# Nanobody variants against an Mss4-like protein

The target is an Mss4-like protein from Lipomycetaceae.

Target sequence: MAPKQQYAELATPPKEGERNVHKICCPYNNCSSIILSPGMGVLRKRIQIPRSFTDREKHEKEQATSEANNVEKELFWVLGDPFDFDNLGFSKSSSAGVKYLACADCDRGPLGYHDSNFVAEDGGKEFLLSANLVLYQ

Starting nanobody, numbered sequentially rather than by an antibody scheme: ELQLVESGGGLVQAGGSLTVSCAASGFTFEAVMEHWSRQAPGKERELVATIYVNGYTKYADTVKGRFTISRDNAKNTLYLQMNSLKPEDTAMYYCARDVWDGTLYDYWGQGTQVTVSG

Here is the predicted structure of the unmutated complex.
């Protein structure tokens, strides 16, 4: 069975616009879950995963100015339908309408995020799986 | 009690090197991301370096090539090795740990001061 790799370890890293040729796996220790089957996602740049929160005032300020604090874009595997993932769960929604993606098998996250306020050019929803956080096989 | 304690800050001359450390205690959940951020007087806190649970590391453009984030799991300690220091690296350096418990939570240390004279 081939070893799991990080995005940066891939011999031919996928480029923006390409579909995943690898299985995408849960990165968390002692988990063998497959999150996304080959061919199901399209690689795109999107705003990085919103930061976690332990300070309520800071949390609300950062969400209100998220454009300023989260302008950096990262690579994500984008899907329009959450049922196209193999083993996907979600966190609670934040007040800003963001949920973190999680592994349905081990209940650990984040794997990425979904912003309910985002509308793609085609009017659809986007579920974003972090290319750099997950593992490839 | 959950604690992150930074140490190793101090005064260093421009061009010099310094390592800051962050010892973690009391955590029962695995960290999914650990990072260093910094805040200079009169500026907003900025993310400097991140290390993810899968080993991936990421750096701010302003420090890339000069700073290295690393982790010692046996000591439960996060490190930031800073080389080729510049006066503009002067800041309070904070470590933080993101943990998952149904959603993502972050915990922050109190910071350690790094001052680069030049």

All structures and effects on binding described here are computed, not measured.

## CDR3 and its neighboring loops

Round 1 combines V32Y and G102Q, and predicted affinity falls sharply. In the starting binder, Val32 rests against target Tyr28 and Pro110, while Gly102 grazes target Ser91 and Lys92. The variant cannot be placed reliably on the target. Either larger side chain may crowd the interface, and neither is kept.

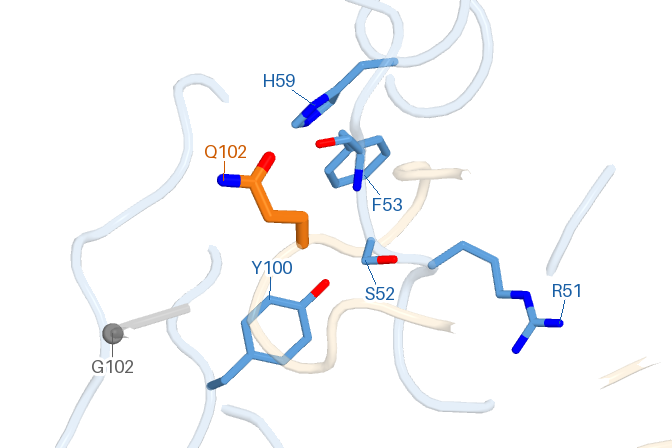
G102Q laid onto the earlier pose near target Arg51, Ser52 and Tyr100, with the old side chain gray, the new one orange and target residues blue. Each close-up shows one of several predicted models, with close polar atoms joined by dashes; some don't hold up in repeat predictions, and the text doesn't count them.

Round 2 makes L104I in CDR3, which is expected to enhance affinity. Isoleucine meets the same target residues as leucine, Tyr100 and Pro110, so its different branching may simply fit these rings better. This variant becomes the best design so far.

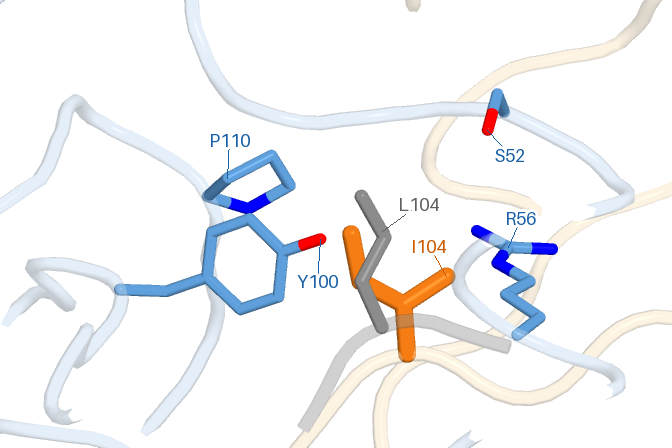
L104I beside target Tyr100 and Pro110.

In round 3, V53G and D106F are predicted to weaken binding greatly. Glycine gives up the CDR2 valine's contact with target Tyr28. Binder Phe106 reaches target Arg51 and Glu67, where aspartate had no lasting partner, but the nanobody shifts and CDR1 loses contacts with target Tyr28, Arg108 and Pro110. These losses probably outweigh the new packing, and both replacements are dropped.

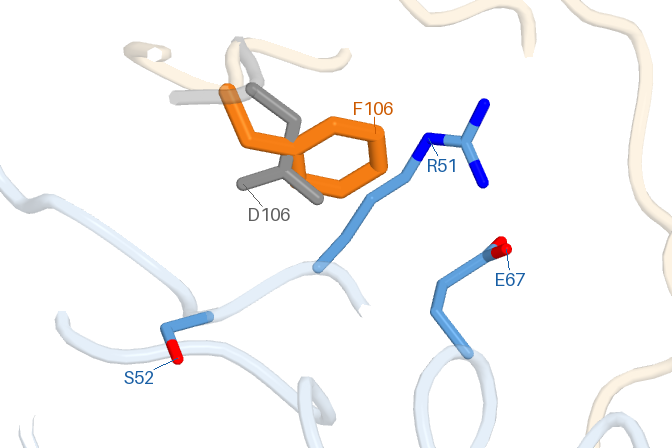
D106F near target Arg51 and Glu67, with the old binder laid onto the new pose.

Round 4 tries K58D in CDR2, and predicted affinity is lower. Binder Lys58 forms a salt bridge with target Glu74 and a hydrogen bond with target Gln48. Aspartate pairs with target Arg51 instead, but also brings a negative charge close to Glu74. Trading attraction for repulsion there is the likely cost, and lysine stays.

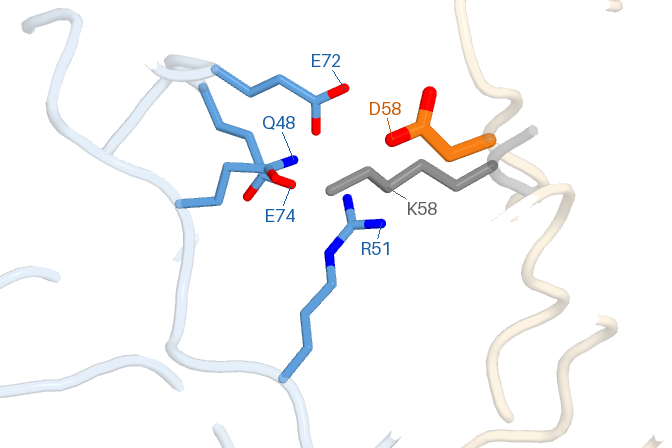
K58D among target Gln48, Arg51, Glu72 and Glu74.

G102L, in round 5, is predicted to destabilize the complex severely. In the best design so far, this CDR3 glycine shares a backbone hydrogen bond with target Lys92. Leucine loses that bond and only brushes target Ser91 and Lys92. The loop may need glycine's small size or backbone freedom to approach closely, and Gly102 is retained.

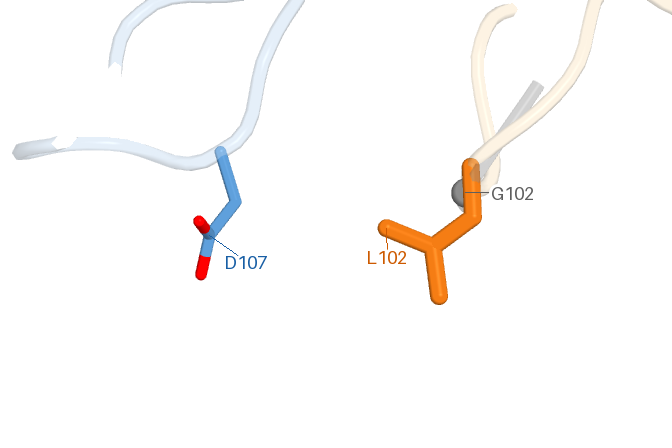
G102L with target Asp107.

## CDR1 and CDR2 against the target's loops

Round 6 introduces V32P in CDR1, and predicted affinity rises. Proline keeps valine's contacts with target Tyr28 and Pro110. Nearby, binder Glu30 gains packing against Tyr28, while binder Met33 leaves Pro110. Proline restricts the backbone and may hold the loop in a suitable shape while still offering a nonpolar surface. Pro32 is carried forward.

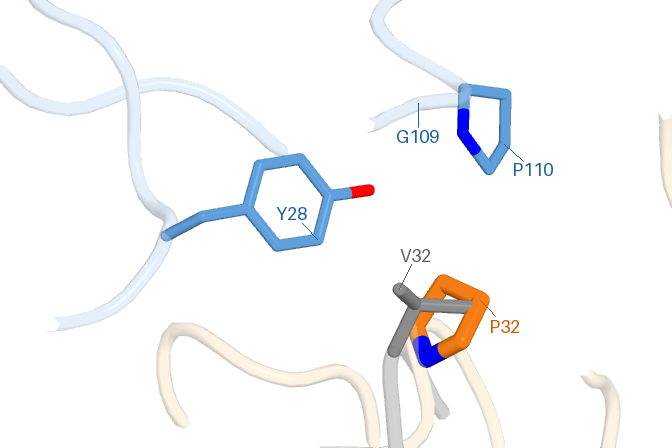
V32P beside target Tyr28, Gly109 and Pro110.

Round 7 pairs P32S with Y52N and is expected to reduce affinity greatly. Small polar side chains replace binder Pro32, which lies against target Tyr28 and Pro110, and binder Tyr52, which covers target Leu133. No dependable pose emerges, so lost nonpolar packing is only a plausible explanation. The pair is discarded.

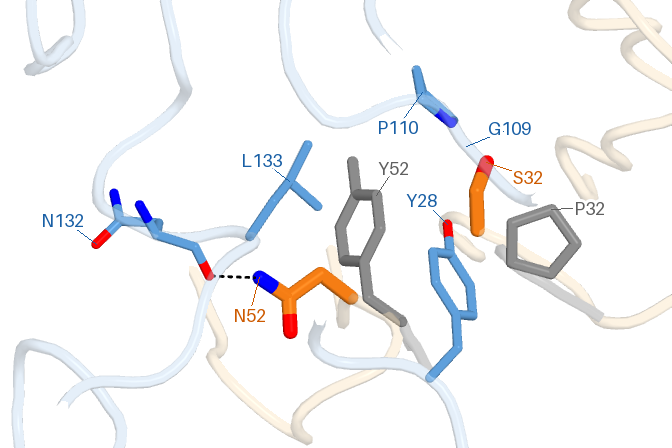
P32S and Y52N with target Tyr28, Pro110 and Leu133.

With Y52F in round 8, predicted affinity is essentially unchanged. Either ring lies against target Leu133, suggesting that the hydroxyl adds little in this design. The binder keeps Tyr52.

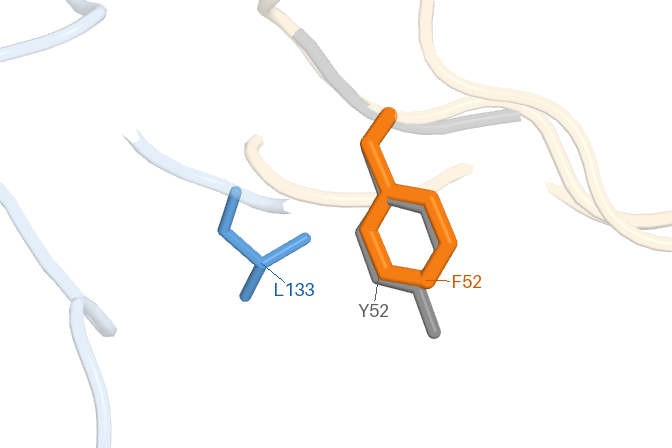
Y52F beside target Leu133.

Round 9 brings E30D and N54T, together predicted to strengthen binding. Binder Asp30 preserves glutamate's contacts, including the salt bridge to target Arg108. In CDR2, Thr54 makes fewer hydrogen bonds than asparagine, but keeps one to the backbone of target Asn132 and nestles against target Leu133, Val134 and Leu135. Binder Tyr52 also gains a hydrogen bond to target Glu74 and contact with Asn132. Threonine's methyl group may suit this nonpolar stretch, though its effect is not isolated. Both replacements enter the best design so far.

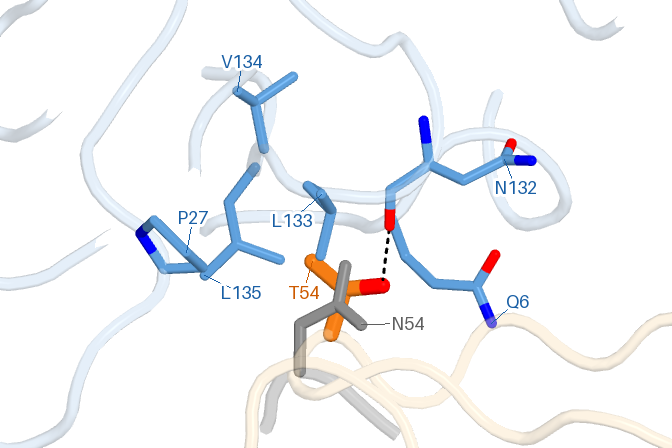
N54T beside target Asn132, Leu133, Val134 and Leu135.

## Aromatic contacts and the target's Asn132 region

In round 10, W100N and T103L leave predicted affinity far lower. Binder Trp100 in CDR3 spans target Tyr100, Ala102, Arg108, Gly109 and Pro110 and hydrogen-bonds to the backbone of target Asp107. Binder Thr103 also touches the target's Tyr100. The variant has no trustworthy pose, but asparagine seems too small to cover the same surface as tryptophan. Neither replacement is kept.

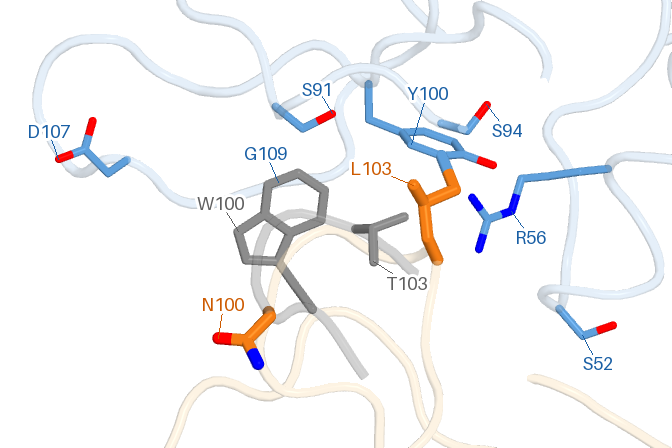
W100N and T103L near target Tyr100, Asp107 and Gly109.

Round 11 tests T54N with Y56F, and predicted affinity falls. Binder Asn54 recovers its wider hydrogen bonding, yet binder Tyr52 loses its hold on target Glu74 and Asn132. Phe56 still meets Asn132 but lacks tyrosine's contacts with target Gln6 and Ala8. Either replacement could be responsible, and both are set aside.

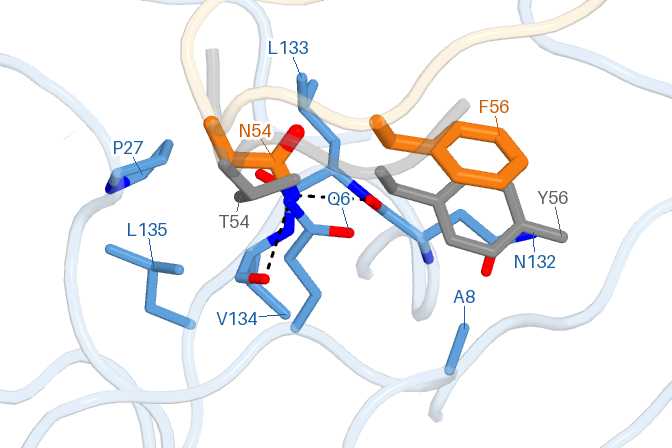
T54N and Y56F with target Gln6, Ala8, Asn132 and Leu133.

Round 12, with P32V and T54N, is predicted to weaken binding. Binder Val32 touches target Tyr28 as well as Pro110, but the pose moves, binder Asp30 comes away from Tyr28, and binder Tyr52 again loses target Glu74 and Asn132. That recurring loss suggests that threonine at position 54 helps seat CDR2. Pro32 and Thr54 stay in the binder.

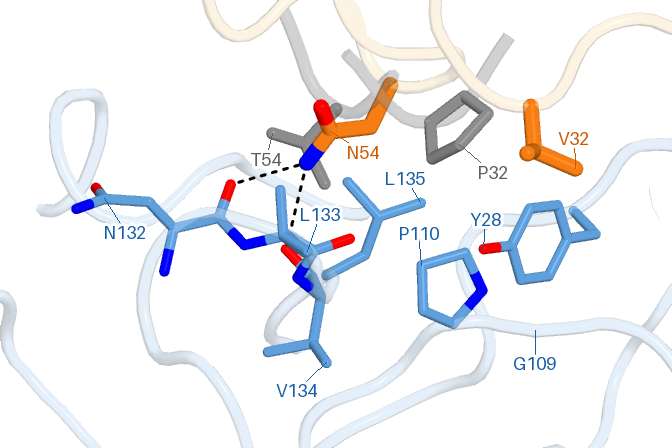
T54N and P32V with target Tyr28, Pro110, Asn132 and Leu133.

## Around the target's arginines

Round 13 applies D30E and Y56S, and predicted affinity holds about level. Binder Glu30 makes the same contacts as aspartate with target Tyr28, Asn29 and Arg108. Binder Ser56 keeps only target Asn132, and the salt bridge from binder Lys58 to target Glu74 disappears. The contacts do not explain why these losses are tolerated. The best design so far is unchanged.

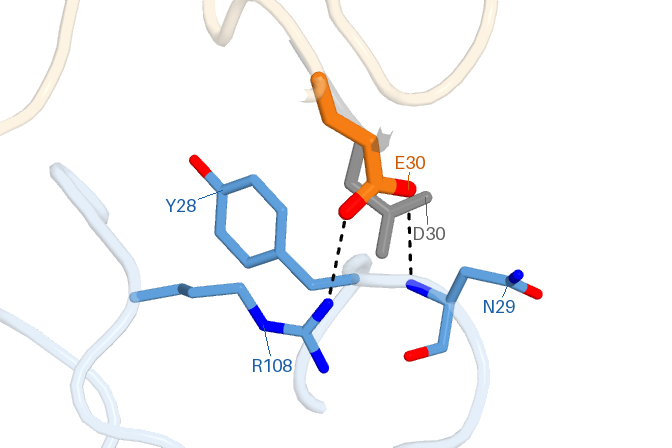
D30E beside target Tyr28, Asn29 and Arg108.

D98Y in round 14 is expected to reduce affinity. This CDR3 aspartate forms a salt bridge with target Arg51, whereas tyrosine only leans against it. A neutral ring appears to be a poor substitute for the opposite charge, and Asp98 remains.

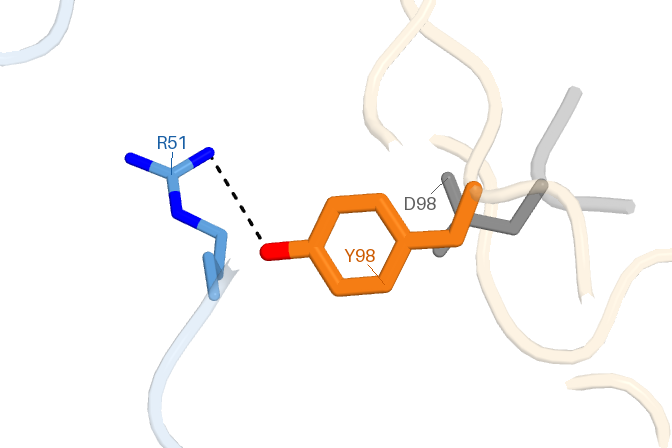
D98Y beside target Arg51.

Round 15 joins D30E with Y107F, and predicted affinity is higher. Binder position 30 keeps its contacts, and Phe107 just reaches target Asp55, where tyrosine had no consistent contact. The pose shifts, however, and CDR3 engages differently. Binder Ile104 gains a backbone hydrogen bond with target Ser52, Tyr105 meets target Phe53, and Asp106 meets target Arg51, while Thr103 leaves target Tyr100. The benefit may come from this rearrangement more than from either new side chain directly. Both replacements are carried forward.

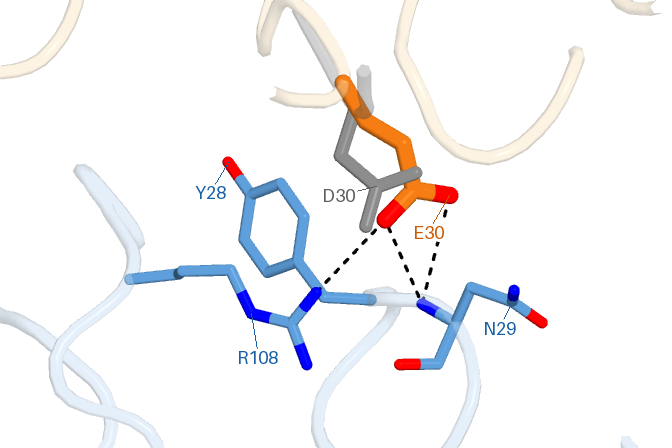
D30E with target Tyr28, Asn29 and Arg108.

In round 16, P32E and D98N are predicted to destabilize the complex substantially. Binder Glu32 adds a hydrogen bond to target Tyr28, but puts a charge against target Pro110, where proline offered nonpolar packing. Binder Asn98 cannot keep the salt bridge to target Arg51, and the nanobody shifts. Both changes could plausibly hurt, and neither is adopted.

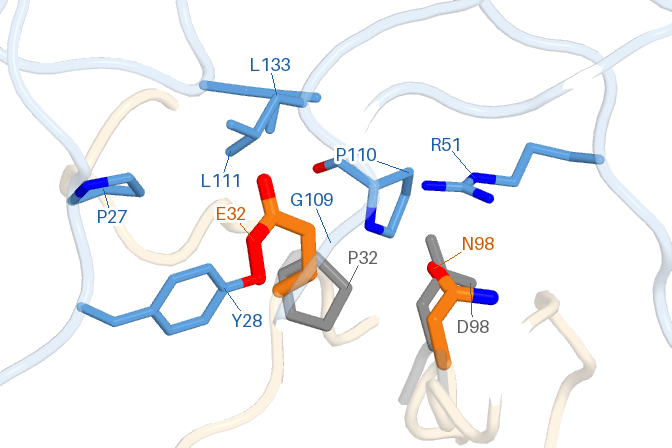
P32E and D98N with target Tyr28, Arg51 and Pro110.

## Packing surfaces of CDR3 and CDR2

Round 17 makes W100K, and predicted affinity drops steeply. Lysine only skims target Asp107, Gly109 and Pro110, losing tryptophan's broad packing and its hydrogen bond. As the pose moves, binder Asp106 also loses a salt bridge with target Arg51. This single replacement suggests that a flexible, charged chain cannot stand in for the flat indole ring. Trp100 stays.

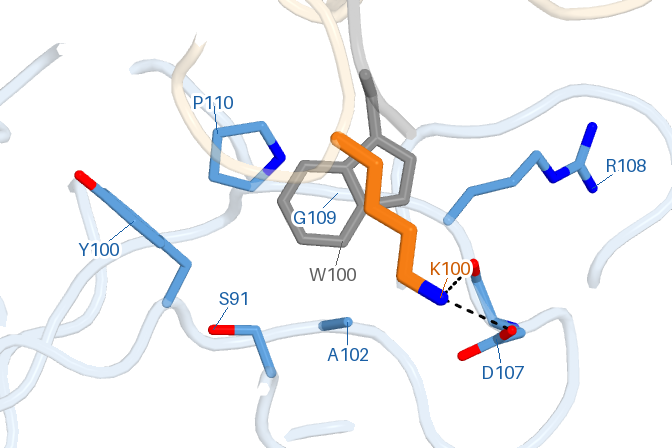
W100K among target Tyr100, Ala102, Asp107, Arg108 and Pro110.

Round 18 combines T54V and Y105K, which are predicted to weaken binding markedly. Valine resembles threonine in shape and still contacts target Leu133 and Leu135, but it has no hydroxyl and the hydrogen bond to target Asn132 is gone. Binder Lys105 loses tyrosine's aromatic contact with target Phe53. In the shifted pose, binder Tyr52 also parts from target Glu74 and Asn132. The two effects cannot be separated, and both replacements are dropped.

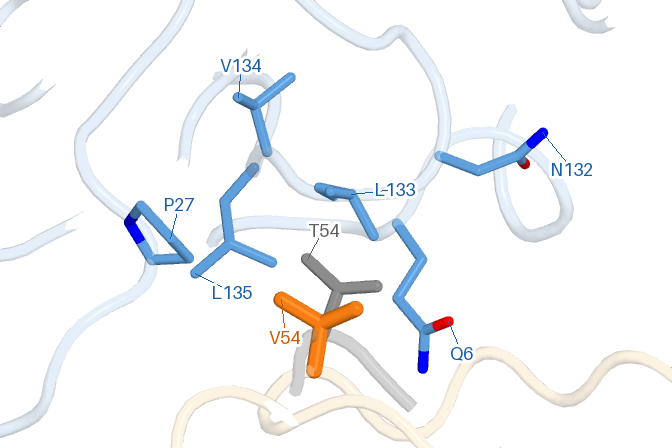
T54V near target Gln6, Pro27, Asn132, Leu133 and Leu135.

## The interface as a whole

The best design overall comes from round 15. It differs from the start by V32P, N54T, L104I and Y107F, and its predicted affinity is far higher.

Final sequence: ELQLVESGGGLVQAGGSLTVSCAASGFTFEAPMEHWSRQAPGKERELVATIYVTGYTKYADTVKGRFTISRDNAKNTLYLQMNSLKPEDTAMYYCARDVWDGTIYDFWGQGTQVTVSG

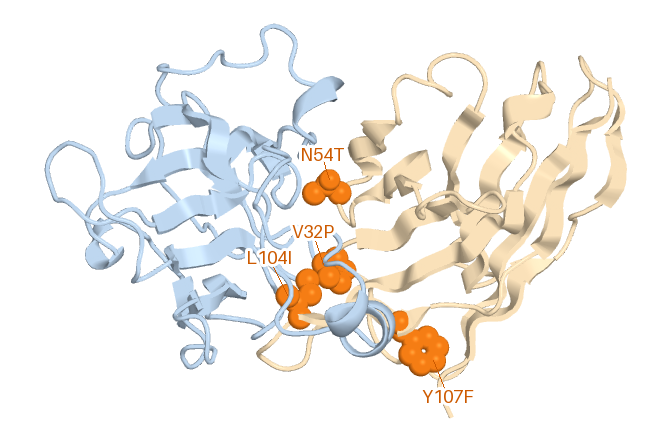
The final complex, with the target pale blue, the binder pale orange and side chains that differ from the start as orange spheres.

In the binder's CDR3, the predictions favor tryptophan at 100 to cover the target surface around Gly109 and Pro110, glycine at 102, and isoleucine over leucine at 104. They also favor complementary charges, with binder Asp98 facing target Arg51 and binder Lys58 facing target Glu74. Either acidic residue at binder position 30 pairs with target Arg108.

In CDR1, the predictions prefer proline at 32 against target Pro110, and in CDR2 either tyrosine or phenylalanine at 52 can cover target Leu133. Binder Val53, Thr54, Tyr105 and Phe107 belong to the favored design, though their support comes only from paired replacements. Binder position 56 appears more tolerant.

The predictions argue against bulk at binder position 102, a negative charge at 58, removing the charge at 98, and exchanging the ring at 100 for a polar or charged side chain.